# Mutations at a Nanobody Interface: Single-Stranded DNA-Binding Protein

The target is the single-stranded DNA-binding protein from Acinetobacter, possibly one domain of it.

Target sequence: MANLNRVTVMGVLGRDPETKQFPNGGSITTFSVATSEHWKDKTTGERKQATEWHRITTNNRLAEIASKYLKKGGKVYIEGSLRTRKWKDQSGSDREVTEIKADELQLL

Starting nanobody, the first template, numbered sequentially along the chain: QVQLQESGGGLVQPGGSLRLSCAASGRGFSIFPMGWFRQAPGKGREFVASISGNGGSTDYTDSVKGRFTISRDNAKNTMYLQMNNLKPEDTATYYCARFVIPTRASSEDVVHHWGQGTQVTVSS

Every structure and every binding outcome here is computed, judged from predicted complexes and how well their interfaces score; nothing is measured.

## R27Q, F32H, I101L and E108F

Problem: Is the set R27→Q, F32→H, I101→L and E108→F likely to make the binder stickier toward the target? The first two sit in CDR1, the others in CDR3.

Solution: No, it's likely less sticky, and the template stays. In the template, binder F32 rests against target Y77 and Q106, R27 lies only loosely near T8, Y77 and E79, and the backbones of I101 and E108 hydrogen-bond to target Q106 and R61. The model doesn't place the candidate reliably, so its new contacts can't be read. One plausible cost is swapping greasy F32 for a more polar histidine.

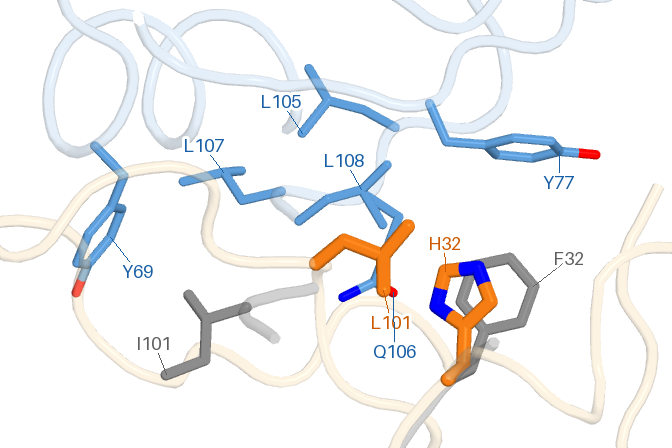
Close-up of I101→L and F32→H laid onto the earlier design's pose, with old side chains gray, new ones orange and target residues, including Y77, Q106 and L107, blue. Only one of the repeated predictions is pictured each time, with dashes for its possible hydrogen bonds; some don't hold up in repeat predictions, and the text doesn't count them.

## F99L and I101V

Problem: What's the verdict on F99→L with I101→V, two hydrophobic swaps in CDR3?

Solution: Neutral. Binding is predicted to be about unchanged, so the template stays. Binder F99 only grazes target Q106, and I101 reaches Q106 through its backbone. The candidate's own pose is uncertain, but both mutations keep a hydrophobic side chain, which may be why little changes.

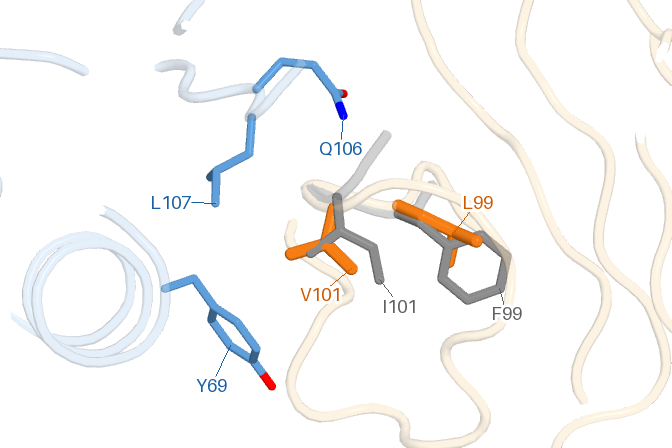
Close-up of I101→V and F99→L beside target residues Y69, Q106 and L107.

## F99L and V110P

Problem: Should I expect F99→L plus V110→P to boost binding? Both positions are in CDR3.

Solution: No, expect a decline; the template is kept. Binder V110 rests against the ring of target Y69, while F99 has only a light touch on Q106. The candidate's interface isn't predicted clearly. Proline is rigid and may disturb the loop around V110, though the pair is tested together and neither mutation can be blamed alone.

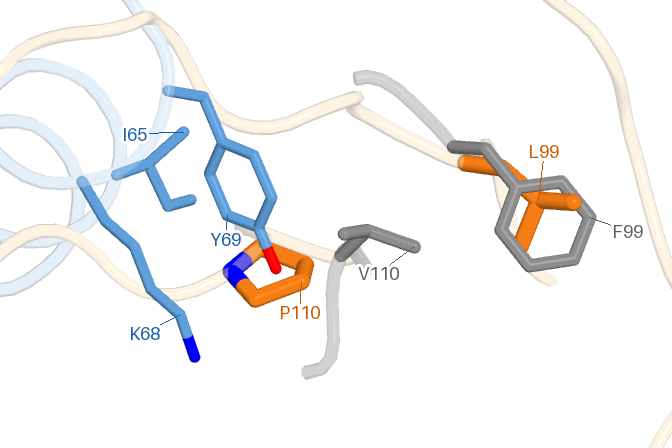
Close-up of V110→P and F99→L laid onto the earlier design's pose, near target residues I65, K68 and Y69.

## P102G and V110P

Problem: I'm worried P102→G and V110→P might wreck binding. Should I be? One mutation removes a proline from CDR3 and the other adds one.

Solution: Yes, binding is predicted to worsen, and the template stands. Binder P102 sits against target L107 and L108, and V110 against Y69. No dependable pose shows what replaces those contacts. Glycine has no side chain to cover the two leucines, and proline may strain the loop, but the candidate doesn't separate these effects.

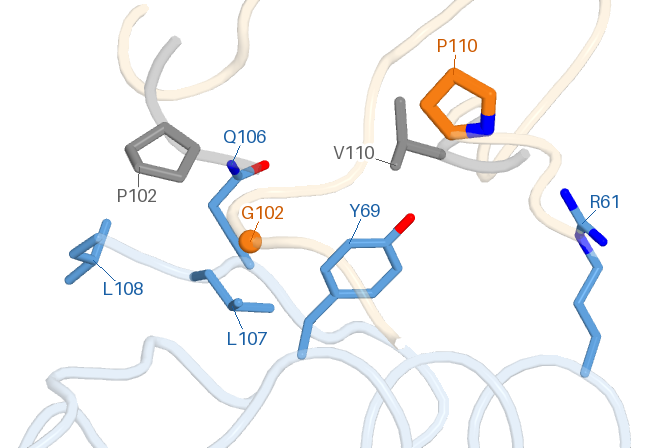
Close-up of P102→G and V110→P laid onto the earlier design's pose, near target residues Y69, L107 and L108.

## R98Y and F99Y

Problem: Tell me whether R98→Y with F99→Y, neighbours in CDR3, affects how the binder binds the target.

Solution: It seems to: binding is predicted to weaken, so the template doesn't change. Binder R98 forms a salt bridge with target E104, and F99 lightly meets Q106. Tyrosine carries no positive charge, so it can't rebuild that salt bridge. This may contribute, but the new arrangement is too uncertain to confirm it.

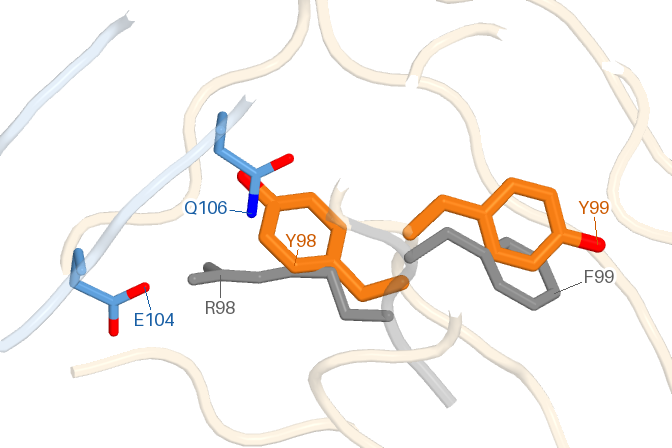
Close-up of R98→Y and F99→Y beside target residues E104 and Q106.

## P33G, V100G, E108Y and V110T

Problem: Is the set P33→G, V100→G, E108→Y and V110→T likely to make the binder stickier toward the target? P33 is in CDR1; the rest are in CDR3.

Solution: No, it's likely less sticky, and the template is retained. Binder V100 nestles against target I65 while its backbone bonds to Q106 and L107. V110 covers Y69, E108's backbone reaches R61, and P33 just brushes Q106. The candidate's contacts aren't resolved. Losing hydrophobic surface at 100 and 110 is a reasonable suspect.

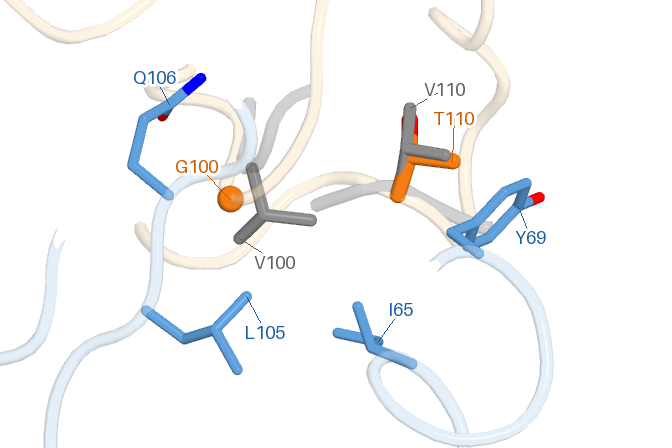
Close-up of V100→G and V110→T beside target residues I65, Y69, L105 and Q106.

## R98K and V110F

Problem: What's the verdict on R98→K and V110→F? In CDR3, one keeps a positive charge and the other enlarges a hydrophobic side chain.

Solution: Unfavourable, with weaker binding predicted; the template holds. Binder R98 pairs with target E104, and V110 sits on Y69. Lysine could in principle still pair with E104, so charge alone doesn't explain the drop. Phenylalanine may be too bulky for V110's place, but with no trustworthy pose that stays a guess.

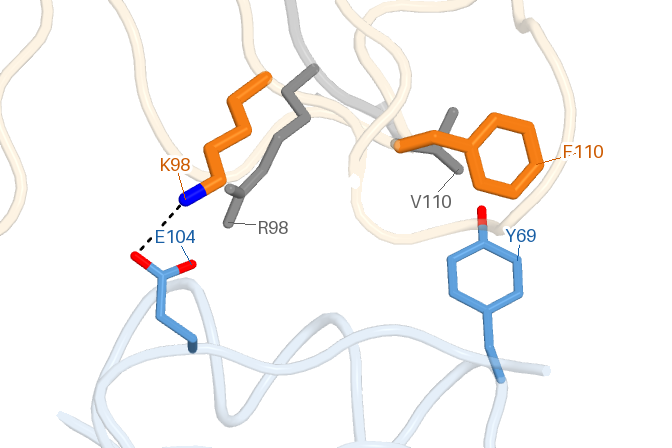
Close-up of V110→F and R98→K beside target residues Y69 and E104.

## I31A and H112Y

Problem: Should I expect I31→A in CDR1 and H112→Y in CDR3 to boost binding?

Solution: No, expect a decline, with the template unchanged. Binder I31 lies against target Y77, and H112 against R61 and L62. Alanine offers less hydrophobic surface to Y77, which may cost something. What tyrosine does at 112 can't be told, since the model is unsure of the new interface.

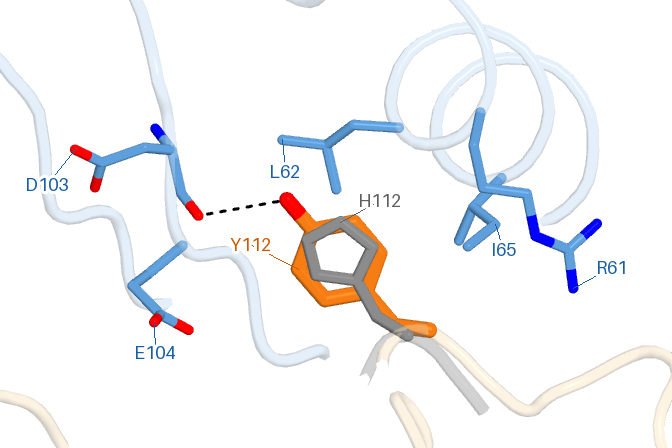
Close-up of H112→Y beside target residues R61, L62 and E104.

## G28N, P33A, I101V and P102G

Problem: I'm worried G28→N, P33→A, I101→V and P102→G might wreck binding. Should I be? The first two are in CDR1, the last two in CDR3.

Solution: No, the set should enhance it, by a large predicted margin, and this candidate becomes the template. G28 has no steady target contact, whereas N28 hydrogen-bonds to target Y77 and rests against it. A33's backbone now bonds to Q106, which P33 only brushed. V101 gives up I101's backbone bond to Q106 but covers Y69 and L107. G102 keeps just a light touch on Q106 and L107, where P102 had leaned on L107 and L108. Elsewhere, binder F32 gains contact with E104 and V100 with L105, while H112 lets go of R61. The new polar contact at Y77 may help, but the four mutations share the credit.

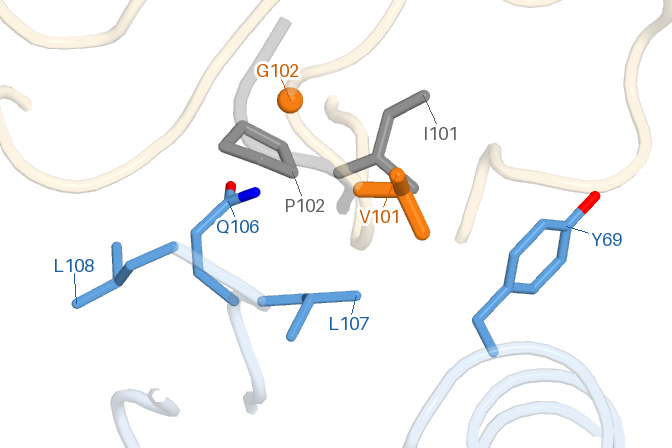
Close-up of I101→V and P102→G beside target residues Y69, Q106, L107 and L108.

## R98S and F99L

Problem: Tell me whether R98→S with F99→L, both in CDR3, affects how the binder binds the target.

Solution: It seems to: binding is predicted to improve plainly, and this candidate becomes the template. Binder R98 loses its salt bridge with target E104, and S98 makes no steady contact. L99's backbone, however, bonds to Q106, where F99 only grazed it and L105. Binder R104 now covers L107 and hydrogen-bonds to the backbone of L108, and H112 bonds to E104, though D109 drops its salt bridge with K68. These gains may outweigh the lost charge pairs; the two mutations aren't separated.

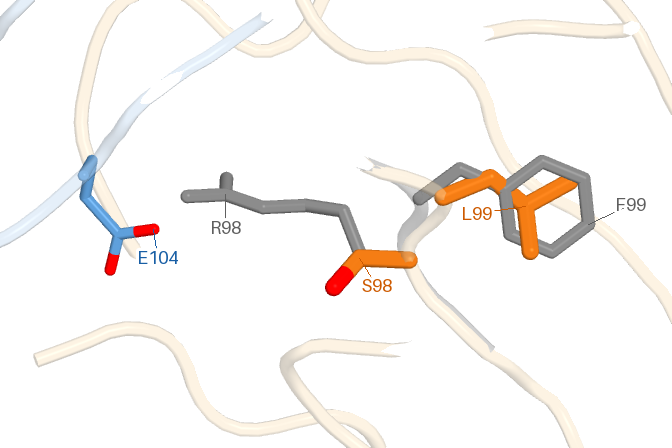
Close-up of F99→L and R98→S beside target residue E104.

## V100T and D109E

Problem: Is V100→T with D109→E, both in CDR3, likely to make the binder stickier toward the target?

Solution: No, it's likely less sticky, so the template stays. T100 keeps V100's contact with target I65 and its backbone bonds to Q106 and L107, but loses L105. E109 swaps D109's backbone bond to R61 for a salt bridge with K68 and a bond to Y69. Binder R104 also loses L107 and L108. Threonine's added polarity may suit the hydrophobic spot less well.

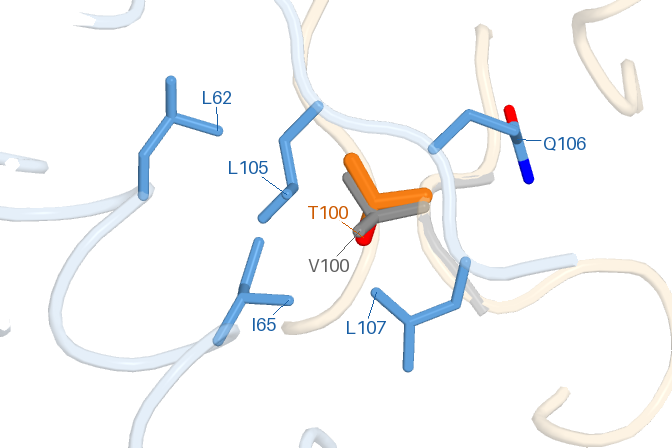
Close-up of V100→T beside target residues I65, L105, Q106 and L107.

## N28V and A33L

Problem: What's the verdict on N28→V and A33→L, two CDR1 mutations towards larger hydrophobic side chains?

Solution: Unfavourable, with far weaker binding predicted; the template remains. V28 still touches target Y77 but can't make N28's side-chain hydrogen bond. L33 keeps A33's backbone bond to Q106. Binder D109 gains a salt bridge with K68 and a bond to Y69, and V2's backbone bonds to E104, while R104 loses L107 and L108. The missing polar contact at Y77 may matter, but hardly explains so large a fall.

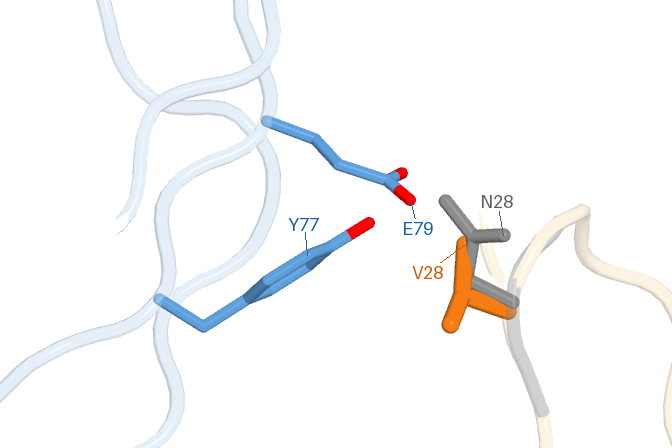
Close-up of N28→V beside target residues Y77 and E79.

## N28E and E108S

Problem: Should I expect N28→E in CDR1 and E108→S in CDR3 to boost binding?

Solution: No, expect a steep decline; the template is kept. E28 still rests against target Y77 but loses N28's hydrogen bond. S108 preserves E108's backbone bond to R61. V2's backbone gains a bond to E104, and binder R104 loses its hold on L107 and L108. Glutamate's negative charge may sit poorly near target E79, though the listed contacts don't settle it.

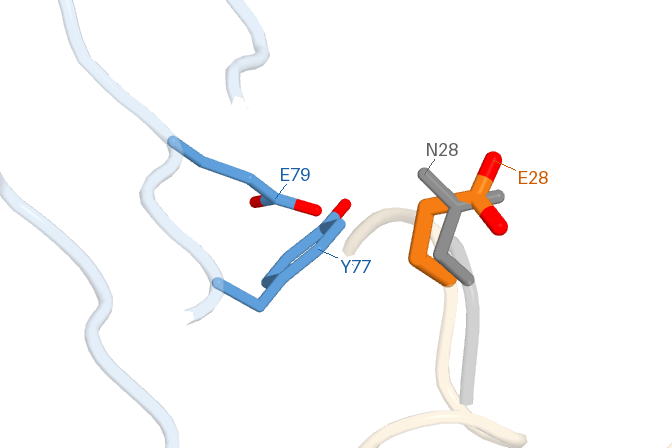
Close-up of N28→E beside target residues Y77 and E79.

## V100M, V101T, R104M and H113R

Problem: I'm worried V100→M, V101→T, R104→M and H113→R, all in CDR3, might wreck binding. Should I be?

Solution: Yes, binding is predicted to worsen, and the template stands. M100 trades contact with target L105 for L62, keeping I65 and the backbone bonds. T101 still meets Y69. R113 replaces H113's contacts with a salt bridge to E104 and a bond to D103's backbone. M104, however, has no steady contact where binder R104 held L107 and L108, and V2 leaves E104. Methionine can't replace arginine's polar bond, one likely cost among several changes.

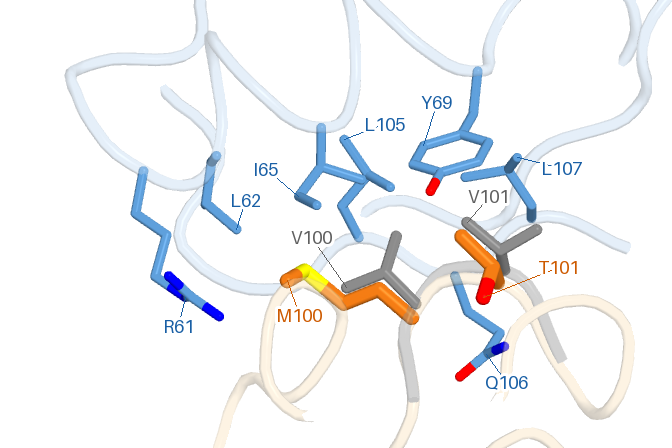
Close-up of V100→M and V101→T beside target residues L62, I65, Y69 and L105.

## A33Q, V100Q, R104I and V111T

Problem: Tell me whether A33→Q in CDR1, with V100→Q, R104→I and V111→T in CDR3, affects how the binder binds the target.

Solution: It seems to: binding is predicted to weaken greatly, so the template doesn't move. It stands to lose V100's contact with target I65 and L105, binder R104's grip on L107 and L108, and backbone bonds from A33 to Q106 and from V111 to R61. The candidate has no reliable pose to show which survive. Polar glutamine is a doubtful fit beside I65 and L105.

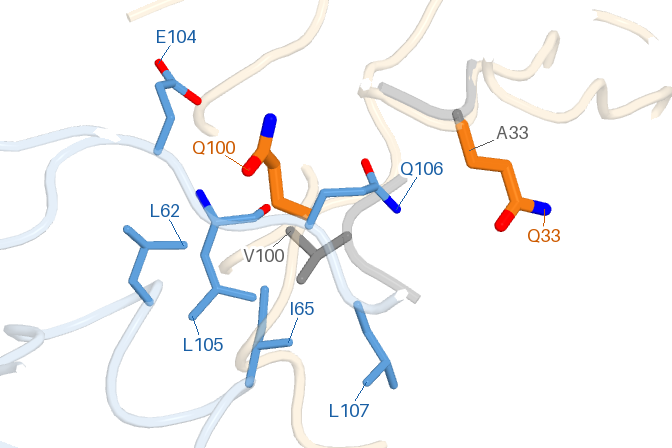
Close-up of V100→Q and A33→Q laid onto the earlier design's pose, near target residues I65, L105 and Q106.

## D109T and V110L

Problem: Is D109→T with V110→L, adjacent in CDR3, likely to make the binder stickier toward the target?

Solution: No, it's likely much less sticky; the template is retained. T109 only skims target R61, I65 and Y69, losing D109's backbone bond to R61. L110 still covers Y69, as V110 does. V2's backbone gains a bond to E104, but V100 loses L105, V101 loses Y69 and binder R104 loses L107. Leucine's extra size may unsettle its neighbours, though that's only an inference.

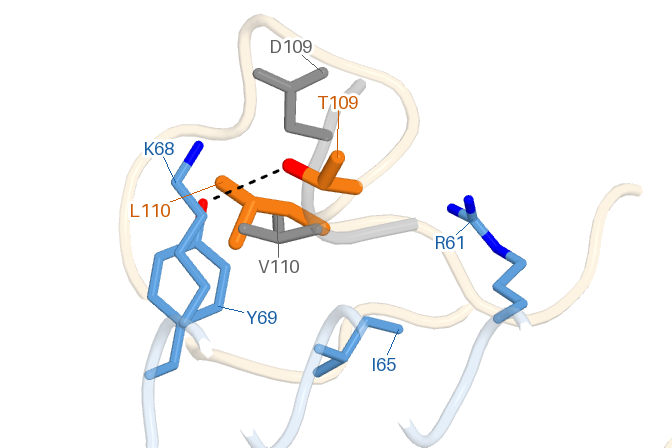
Close-up of D109→T and V110→L beside target residues R61, I65, K68 and Y69.

## S98R, V100T, D109E and V110G

Problem: What's the verdict on S98→R, V100→T, D109→E and V110→G, all in CDR3?

Solution: Unfavourable, with much weaker binding predicted, and the template holds. R98 regains the salt bridge with target E104, and E109 adds one with K68 and a bond to Y69 while keeping the backbone bond to R61. T100 retains V100's contacts. But G110 only brushes R61, leaving Y69 uncovered; V2 and F32 leave E104, and binder R104 leaves L107. Glycine's lack of a side chain may be costly, and the added charge pairs don't make up the difference.

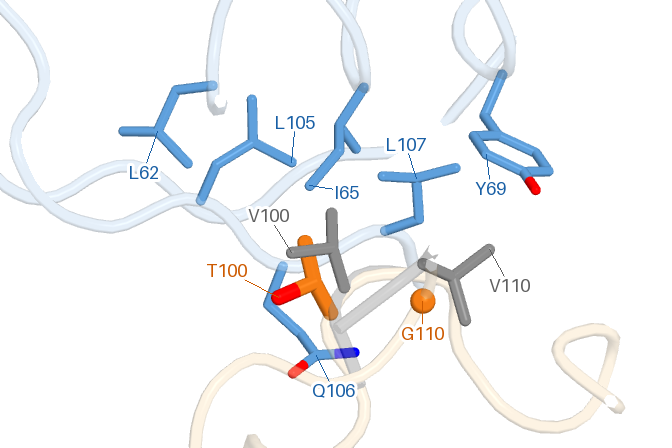
Close-up of V100→T and V110→G beside target residues I65, Y69, L105 and L107.

## I31P, A33F, L99G and D109N

Problem: Should I expect I31→P and A33→F in CDR1, with L99→G and D109→N in CDR3, to boost binding?

Solution: No, expect a severe decline; the template stays. Binder I31 lies against target Y77 and Q106, the backbones of A33 and L99 bond to Q106, and D109's backbone bonds to R61. The candidate's interface can't be read with confidence. Proline and glycine may alter the loop backbones these bonds rely on, but no single mutation is isolated.

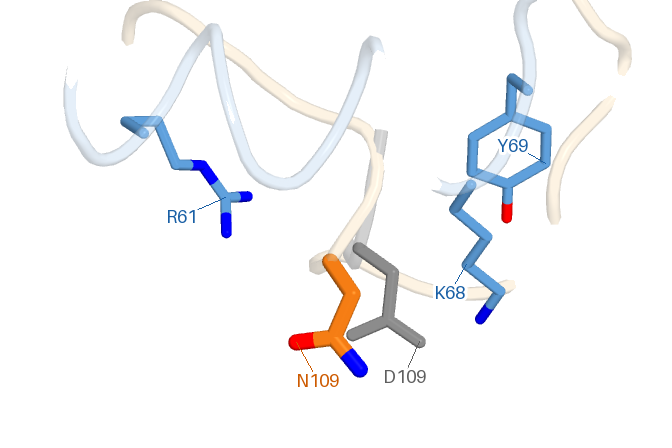
Close-up of D109→N laid onto the earlier design's pose, near target residues R61, K68 and Y69.

## N28G and A105S

Problem: I'm worried N28→G in CDR1 and A105→S in CDR3 might wreck binding. Should I be?

Solution: Yes, binding is predicted to worsen, and the template is unchanged. G28 only skims target Y77 and E79, losing N28's hydrogen bond and its contact with Y77. Position 105 has no steady target contact before or after. V2's backbone gains a bond to E104 and binder D109 a salt bridge with K68, yet neither rescues the candidate. The lost asparagine side chain is the likelier cause.

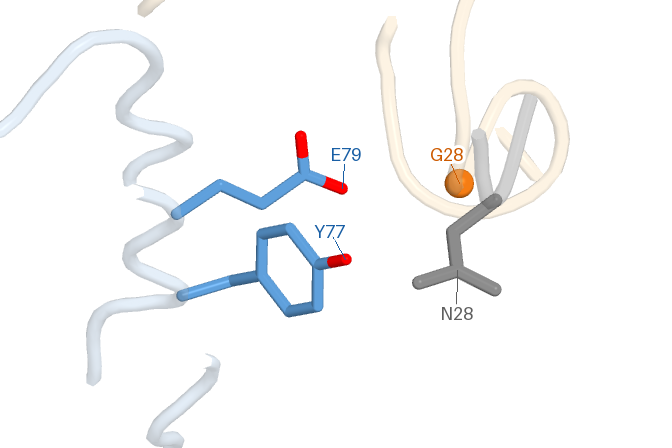
Close-up of N28→G beside target residues Y77 and E79.

## The final template

The best design overall carries G28→N, P33→A, I101→V, P102→G, R98→S and F99→L, and is predicted to bind far better than the start.

Final nanobody sequence: QVQLQESGGGLVQPGGSLRLSCAASGRNFSIFAMGWFRQAPGKGREFVASISGNGGSTDYTDSVKGRFTISRDNAKNTMYLQMNNLKPEDTATYYCASLVVGTRASSEDVVHHWGQGTQVTVSS

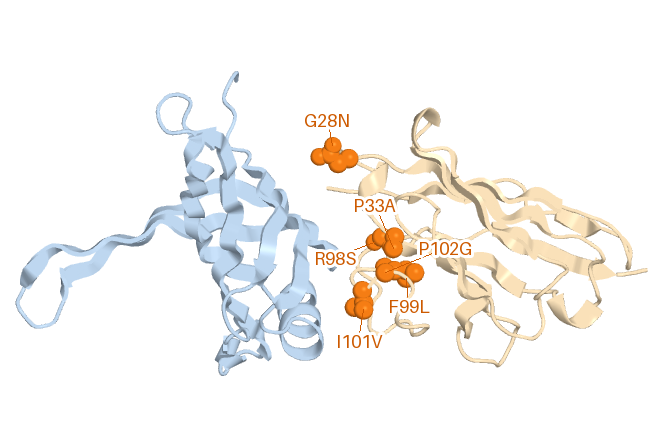
The whole final complex, with the target pale blue, the binder pale orange and the side chains that differ from the start shown as orange spheres.

## What this target wants from a binder

The predictions favor a CDR3 that lays modest hydrophobic side chains along the target's I65, Y69, L105 and L107. Valine serves at 100, 101 and 110. Glycine, threonine, methionine and glutamine at 100 all appear in weaker candidates, as do proline, threonine, phenylalanine, leucine and glycine at 110. Those mutations always come in company, so the preference is consistent rather than proven.

In CDR1, target Y77 favors a small polar side chain at 28: asparagine both touches it and hydrogen-bonds, and valine, glutamate and glycine all accompany losses. I31 and F32 supply hydrophobic contact nearby. Alanine at 33 belongs to the best design, while larger replacements there fare badly in combination.

Backbone bonds to target R61, Q106 and L107 recur throughout, so proline or glycine in the loops is a risk. It isn't a fixed rule, since P102→G is part of the largest gain. At 104, the binder's arginine joins contact with L107 to a polar bond with L108's backbone; methionine and isoleucine there both sit in weaker candidates.

Finally, extra salt bridges are no guarantee. The best design has serine at 98, without the original pairing to target E104, and candidates that gain charge pairs with E104 or K68 still fall behind. The predictions favor keeping the hydrophobic fit and the backbone bonds before adding charge.